# Substitutions at a minibinder interface with a DUF3846 protein

A helical tryptophan, flanked by aliphatic side chains and lying near a strand, marks this site on the DUF3846 domain-containing protein of Cnuibacter physcomitrellae. All structures, and every judgment of whether a substitution strengthens, weakens or preserves binding, are computed rather than measured.

Target sequence: MTSYLGVKIDAEGSIHIVEFAAEDVHDRLAALYRLIGCDVVETVDVHHGVTVWVDEEGLYRQDPNPMLTAVVRQSVPQQTPIHGAGVFLASTEDGDIASLSQDQALAVVQWWLHSSPTADLAAASFV

Starting 64-residue minibinder: SRAEYRARFRAFLRELAQSVDDDDEELEPTFALRPGLAGYEDLAEYVRVAYARAERRERRRARR

Folding the sequences together gives this model.
Amino acid sequence: MTSYLGVKIDAEGSIHIVEFAAEDVHDRLAALYRLIGCDVVETVDVHHGVTVWVDEEGLYRQDPNPMLTAVVRQSVPQQTPIHGAGVFLASTEDGDIASLSQDQALAVVQWWLHSSPTADLAAASFV
Amino acid sequence: SRAEYRARFRAFLRELAQSVDDDDEELEPTFALRPGLAGYEDLAEYVRVAYARAERRERRRARR
């Protein structure tokens, strides 16, 4: 049983530190499905070895998330609009899920703090 | 008000620091951290408390 620490930006744009336990890949995916509210996920790589997990079908099944979109666009300026909640985790060299280090979690928090002014611009991109 | 917001946030952190239940990964936060009402110092403290809590929970789990 391994415990994982990450950062979630929920569908309302609020930020949470999240922790979940998992024994294998199936348990990790199940935790992400519950945290995001979906049954299939995709990733977007961002700065500092951080990866955000989102609903792969969010465009069709989830509400727009201007705050999450603005956060990701600090790293990926041309990022297409993101829908639904996102869970930020680290990736290993092999592409496996790892906990955010405390420094990585602080980086996500800083991105979130700096994105408030640009969230209205991100909201416009959903038209 | 900002003062009421900060009081609620500190109460949330106190509850978080005291919670060590292995099953509470799925608990909904009782406090929404919204842009414009939280500063860096508040959020850095949140990260510190959450990471310290995770260490305590890991040690407790290891003793079971």

The binder's second helix lays Leu43 against target Val109, Trp112 and Leu113, Tyr46 against target His16 and Ile17, and Tyr51 between target Leu5 and Gln102. In the preceding loop, binder Leu33 pairs its backbone with target Ile15.

All substitutions are in the binder. Each variant is built from and compared with the reference, the best design so far, which is initially the starting sequence.

## Helix 2 and its flanking loop

Combining Ala32 to Thr, Gly39 to Ser and Tyr51 to Phe produces tighter predicted binding, and this variant becomes the reference. Phe51 gives up the tyrosine's hydrogen bonds to the backbone of target Leu100 and Ser101, yet still nestles against both, along with target Leu5, Gln102 and Ala105. The hydroxyl thus appears dispensable. Positions 32 and 39 remain marginal to the interface, although the gain cannot be assigned to any one substitution.

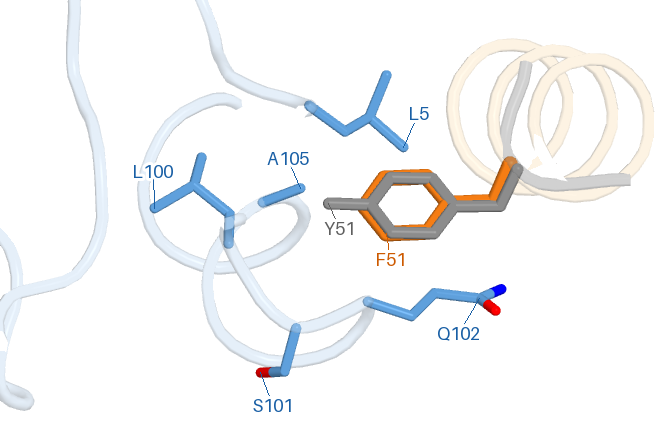
Tyr51 to Phe beside target Leu5, Leu100, Ser101, Gln102 and Ala105, with the old side chain gray, the new one orange and target residues blue. Only one of the repeated predictions is pictured each time, with dashes for its possible hydrogen bonds; some don't hold up in repeat predictions, and the text doesn't count them.

Grafting Glu26 to Val, Thr32 to Ser and Ala54 to Arg onto the reference loosens its modelled grip. Val26 finds target Ala31 and Leu35, and Arg54 adds hydrogen bonds to target Ser99 and the Ser3 backbone. However, the pose shifts, parting binder Leu33 from target Trp112 and binder Val47 from target Val109. These hydrophobic losses may outweigh the additions.

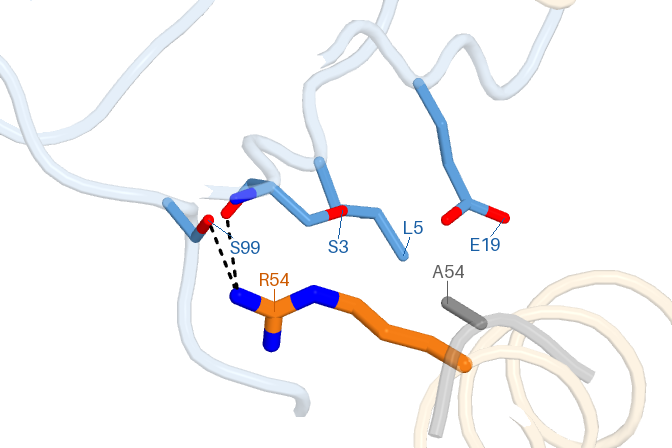
Ala54 to Arg beside target Ser3, Leu5, Glu19 and Ser99.

The variant with Leu43 to Gly, Arg48 to Glu and Ala54 to Arg is predicted to lose much of its affinity. No reliable bound arrangement emerges. Glycine removes the side chain that covers target Val109, Trp112 and Leu113 and tends to destabilize helices, making it a plausible cause.

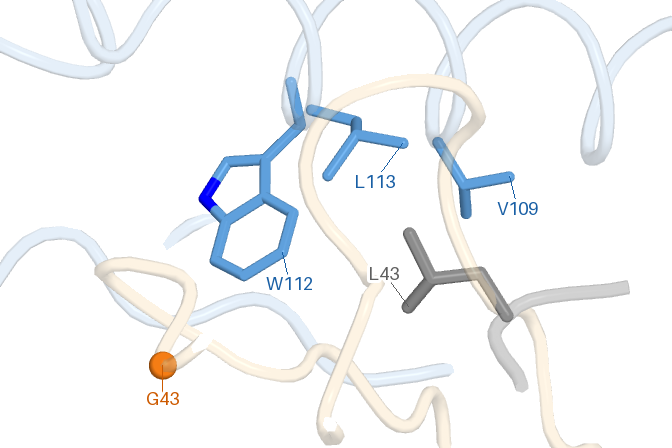
Leu43 to Gly, superimposed on the reference pose, with target Val109, Trp112 and Leu113.

Together, Pro35 to Ser, Tyr46 to His and Phe51 to Met make computed binding far weaker. The binder cannot be placed with confidence. All three original residues rest on the target, Pro35 against target Met67, Trp112 and Ser116, so the damage may be shared.

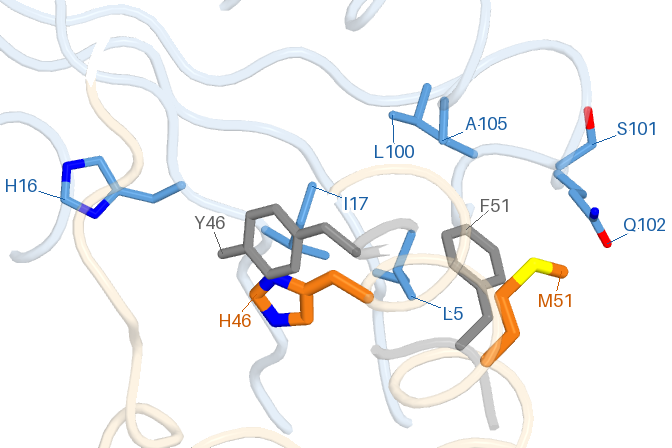
Phe51 to Met and Tyr46 to His near target Leu5, His16, Ile17 and Gln102.

A variant carrying Pro35 to Leu, Arg57 to Val and Arg61 to Leu is expected to be much the weaker binder. Leu35 still meets target Met67 and Trp112, but binder Leu33 loses its hold on target Ser14 and Trp112, perhaps because proline helps shape the loop. Val57 also forfeits the salt bridge to target Glu19. New packing by Leu61 on target Met1 and Ser3 evidently does not compensate.

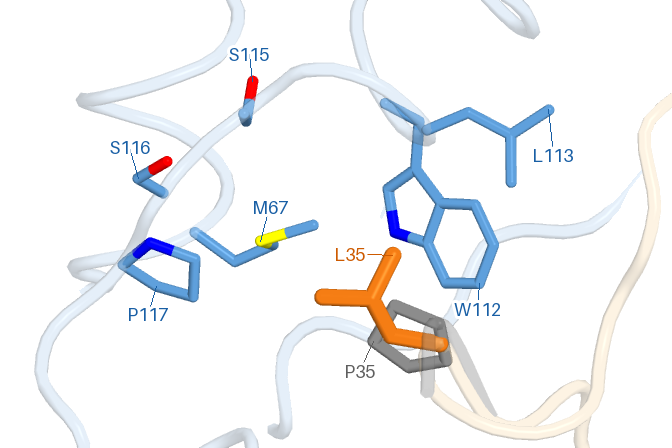
Pro35 to Leu beside target Met67, Trp112, Leu113 and Ser116.

For Phe31 to Asp, Leu43 to Phe and Ala44 to Ser, predicted affinity is severely compromised. Phe43 retains the leucine's partners and adds target Ile15, while binder Val47 withdraws from target Gln102 and Ala105. The larger ring may disturb the seating of the helix, though Asp31, which makes no stable contact, could also contribute. Ser44, like alanine, only grazes target Leu106.

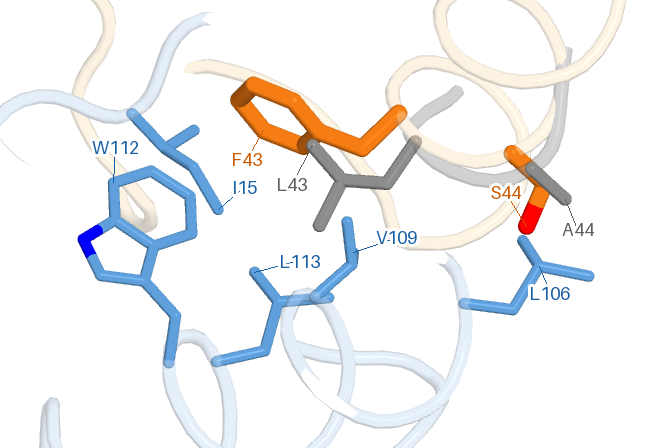
Leu43 to Phe and Ala44 to Ser with target Ile15, Leu106, Val109, Trp112 and Leu113.

## The loop margin and the hydrophobic helix face

Phe31 to His alone produces looser predicted binding than the reference. Phenylalanine only brushes target His16, and histidine has no lasting partner, so direct contacts explain little. Binder Val47 loses target Val109, hinting at an indirect effect on how the binder sits.

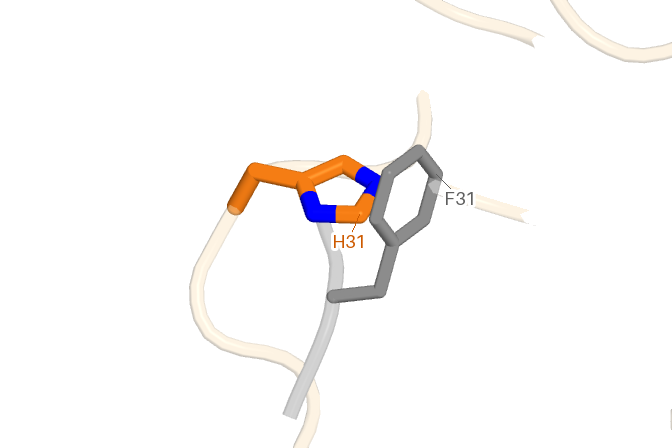
Phe31 to His, with no target residue near enough to be drawn.

Introducing Arg34 to His, Phe51 to Leu and Ala54 to Arg leaves the modelled grip about the same, and the reference is retained. Of the ring's partners, Leu51 keeps only target Leu5 and Gln102. Arg54 hydrogen-bonds to target Ser3 and Ser99, possibly offsetting that loss, while His34 stays peripheral.

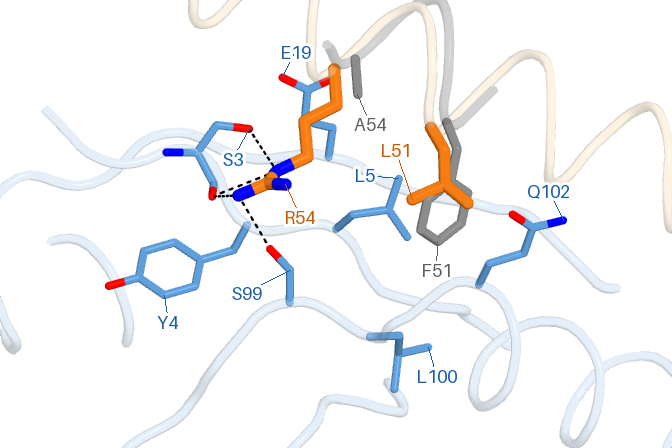
Phe51 to Leu and Ala54 to Arg with target Ser3, Leu5, Glu19, Ser99 and Gln102.

The Ser39 to Asp variant loses computed affinity. Either side chain merely skims target Leu113, and binder Val47 again parts from target Val109. A carboxylate may be unwelcome beside a leucine, but the contacts do not settle the cause.

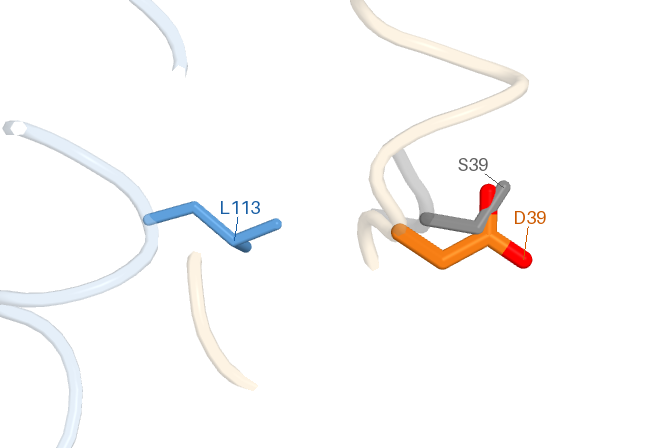
Ser39 to Asp beside target Leu113.

Tyr46 to His by itself makes predicted binding far weaker. Tyrosine lies across target His16 and Ile17 and hydrogen-bonds to the Ile17 backbone, whereas histidine keeps only the Ile17 packing. The shorter side chain probably cannot both cover the strand and reach its backbone.

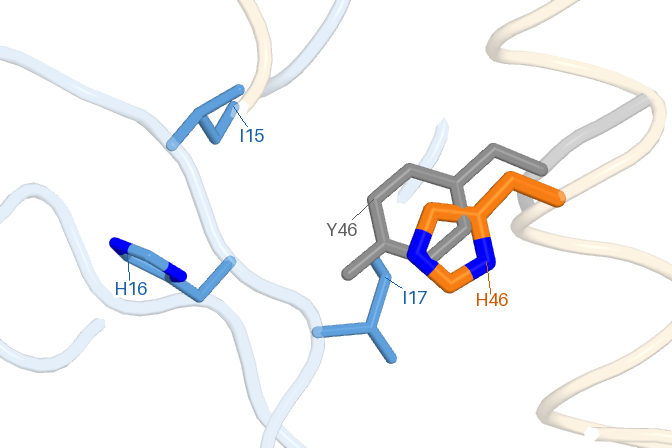
Tyr46 to His beside target Ile15, His16 and Ile17.

Built with Phe31 to Tyr, Leu43 to Glu and Phe51 to His, the next variant is predicted to be a much weaker binder. It has no dependable pose. Glu43 would bring a charge to the hydrophobic patch around target Trp112, and His51 a polar ring to target Leu5, both probably costly to bury.

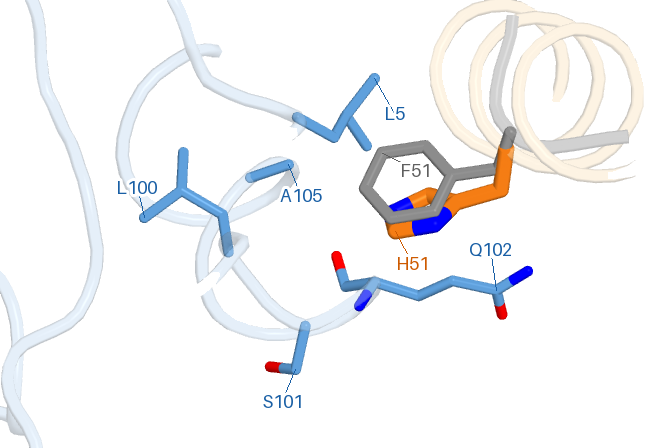
Phe51 to His with target Leu5, Leu100, Ser101, Gln102 and Ala105.

With Leu43 to Glu, Val47 to Ala and Phe51 to Leu, expected affinity is heavily compromised. The binder's placement is again uncertain. These positions occupy successive helical turns, so charging one and shrinking the others likely erodes a continuous hydrophobic ridge.

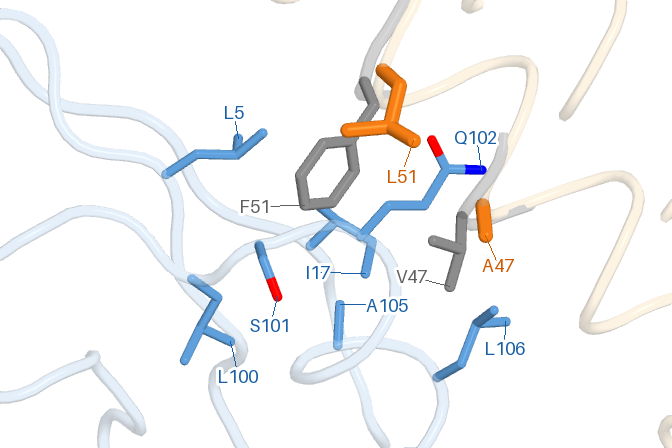
Phe51 to Leu and Val47 to Ala, superimposed on the reference pose, near target Leu5, Gln102, Ala105 and Leu106.

Phe31 to Val, Leu33 to Ile and Arg34 to Ile together produce looser computed binding. Ile33 preserves the backbone hydrogen bond to target Ser14 and the contacts with target Ile15 and Trp112, and Ile34 remains marginal. Val31 makes no persistent contact and binder Val47 loses target Val109, echoing the His31 variant, so removal of Phe31 may be responsible.

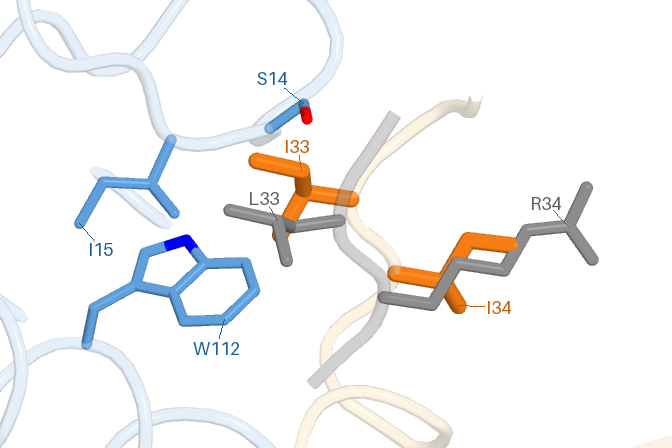
Leu33 to Ile and Arg34 to Ile beside target Ser14, Ile15 and Trp112.

Grafting Val47 to Ile, Arg48 to Asn and Phe51 to Val onto the reference greatly loosens its predicted grip. Without a trustworthy pose, any explanation is tentative. Val51 may underfill the space beside target Leu5, while Ile47 may crowd the target helix around Leu106.

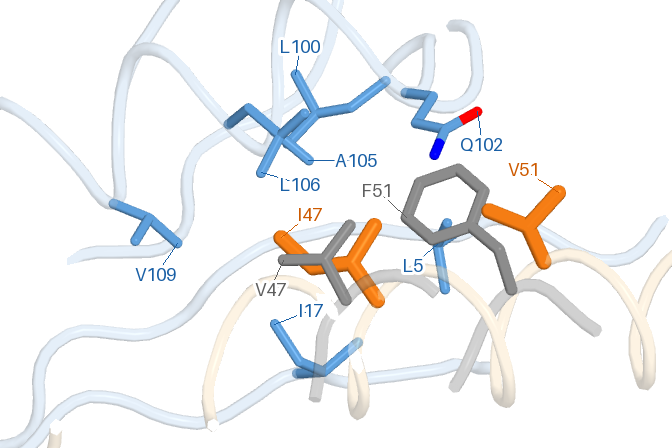
Val47 to Ile and Phe51 to Val near target Leu5, Gln102, Ala105, Leu106 and Val109.

## The start of helix 2 and the target strand

The Tyr40 to Glu variant gains predicted affinity and becomes the reference. Tyrosine only grazes target Leu106, Gln110 and Leu113, whereas glutamate rests against Leu113 and hydrogen-bonds to target His114. Its methylenes and polar tip appear to suit this boundary of the hydrophobic patch. An acidic residue near a helix's amino terminus may also stabilize the helix.

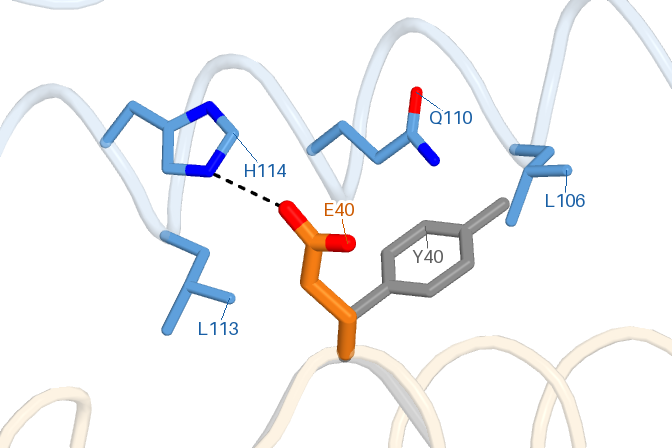
Tyr40 to Glu with target Leu106, Gln110, Leu113 and His114.

Ser19 to Asp, Glu28 to Leu and Ala54 to Arg make essentially no difference to computed binding and are not carried forward. Unlike the glutamate, Leu28 lies against target Ile17 and Glu19, with a backbone hydrogen bond to the latter. Arg54 forms a salt bridge to target Glu19, and binder Asp19 stays unengaged. The pose shifts, and lost contacts with target Trp112, His114 and Ser116 may cancel the gains.

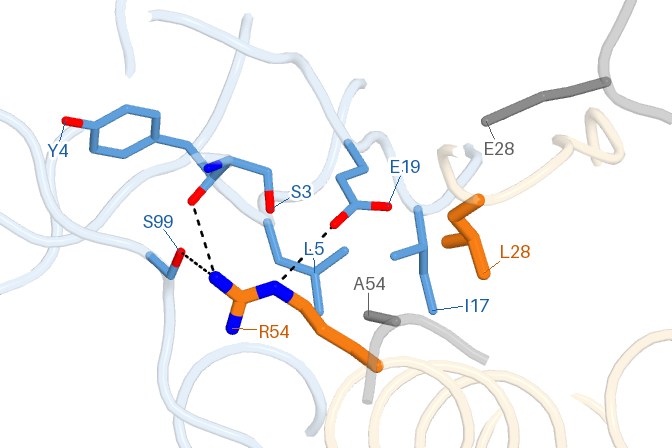
Ala54 to Arg and Glu28 to Leu near target Ser3, Leu5, Ile17, Glu19 and Ser99.

The variant built with Glu28 to Leu, Ala50 to Val and Arg53 to Trp is predicted to be the stronger binder and becomes the reference. Leu28 again engages target Ile17 and Glu19, and binder Leu27, Thr30 and Thr32 settle along the same strand. Val50 offers target Ile17 more nonpolar surface than alanine, while Trp53, like arginine, hardly reaches target Glu19. Leu28 and Val50 may jointly bury Ile17, although neither is tested alone. The gain comes despite losing the hydrogen bond from binder Glu40 to target His114.

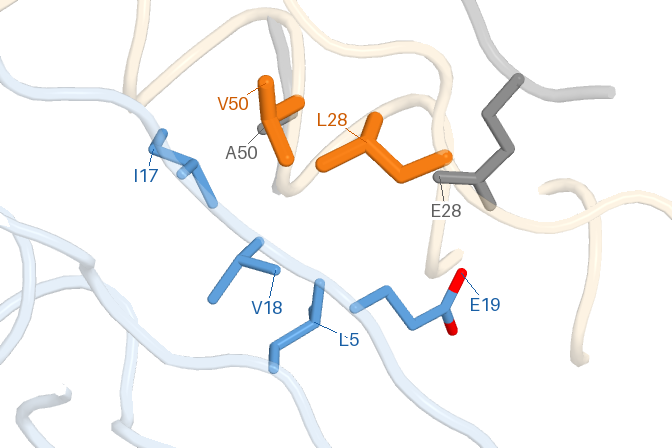
Glu28 to Leu and Ala50 to Val, with the previous binder superimposed on the new pose, beside target Leu5, Ile17, Val18 and Glu19.

For Leu28 to Ile, Thr30 to Ala and Arg48 to Val, modelled affinity is compromised. Ile28 keeps the backbone hydrogen bond to target Glu19 but no longer covers target Ile17, suggesting that side-chain shape matters here. Binder Thr32 also loses target Ser14, while Ala30 still meets target His16 and Val48 remains peripheral.

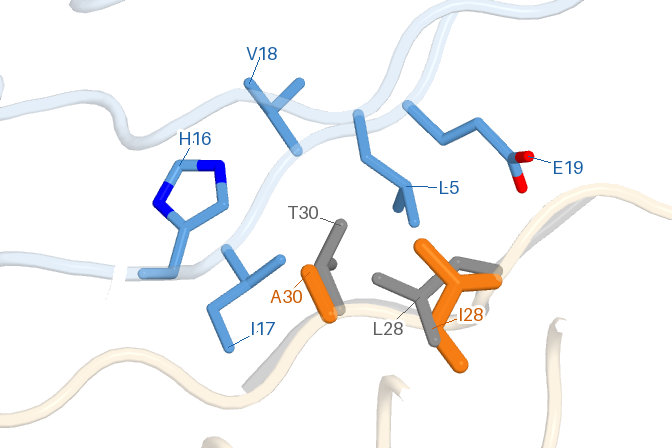
Leu28 to Ile and Thr30 to Ala beside target His16, Ile17, Val18 and Glu19.

## The assembled interface

The best design overall carries Glu28 to Leu, Ala32 to Thr, Gly39 to Ser, Tyr40 to Glu, Ala50 to Val, Tyr51 to Phe and Arg53 to Trp. Its interface is confidently modelled, and it is predicted to bind far better than the starting design.

Final sequence: SRAEYRARFRAFLRELAQSVDDDDEELLPTFTLRPGLASEEDLAEYVRVVFAWAERRERRRARR

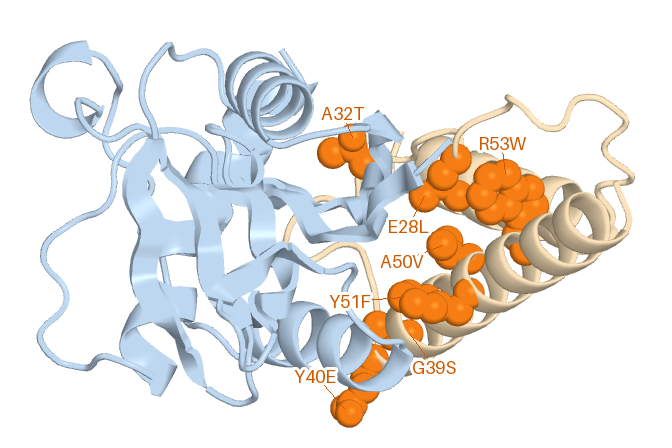
The final complex, with the target pale blue, the binder pale orange and side chains that differ from the start as orange spheres.

The predictions favor a hydrophobic helical ridge of binder Leu43, Val47 and Phe51, running from target Trp112 to target Leu5. Along the target strand, they favor Tyr46 for both packing and a hydrogen bond, with aliphatic Leu28 and Val50 around target Ile17. Binder Leu33 pairs with the strand, Pro35 rests on target Met67 and Trp112, and Arg57 complements target Glu19. At the rim, glutamate is preferred to tyrosine at binder position 40.

Single substitutions argue against histidine at binder positions 31 and 46 and aspartate at 39. Combined substitutions argue, less directly, against removing, enlarging or charging the Leu43 side chain, replacing Pro35, or placing a small or polar residue at 51. Arg54 adds hydrogen bonds but appears in no improved variant, so the predictions favor extending the interface while keeping its hydrophobic ridge seated.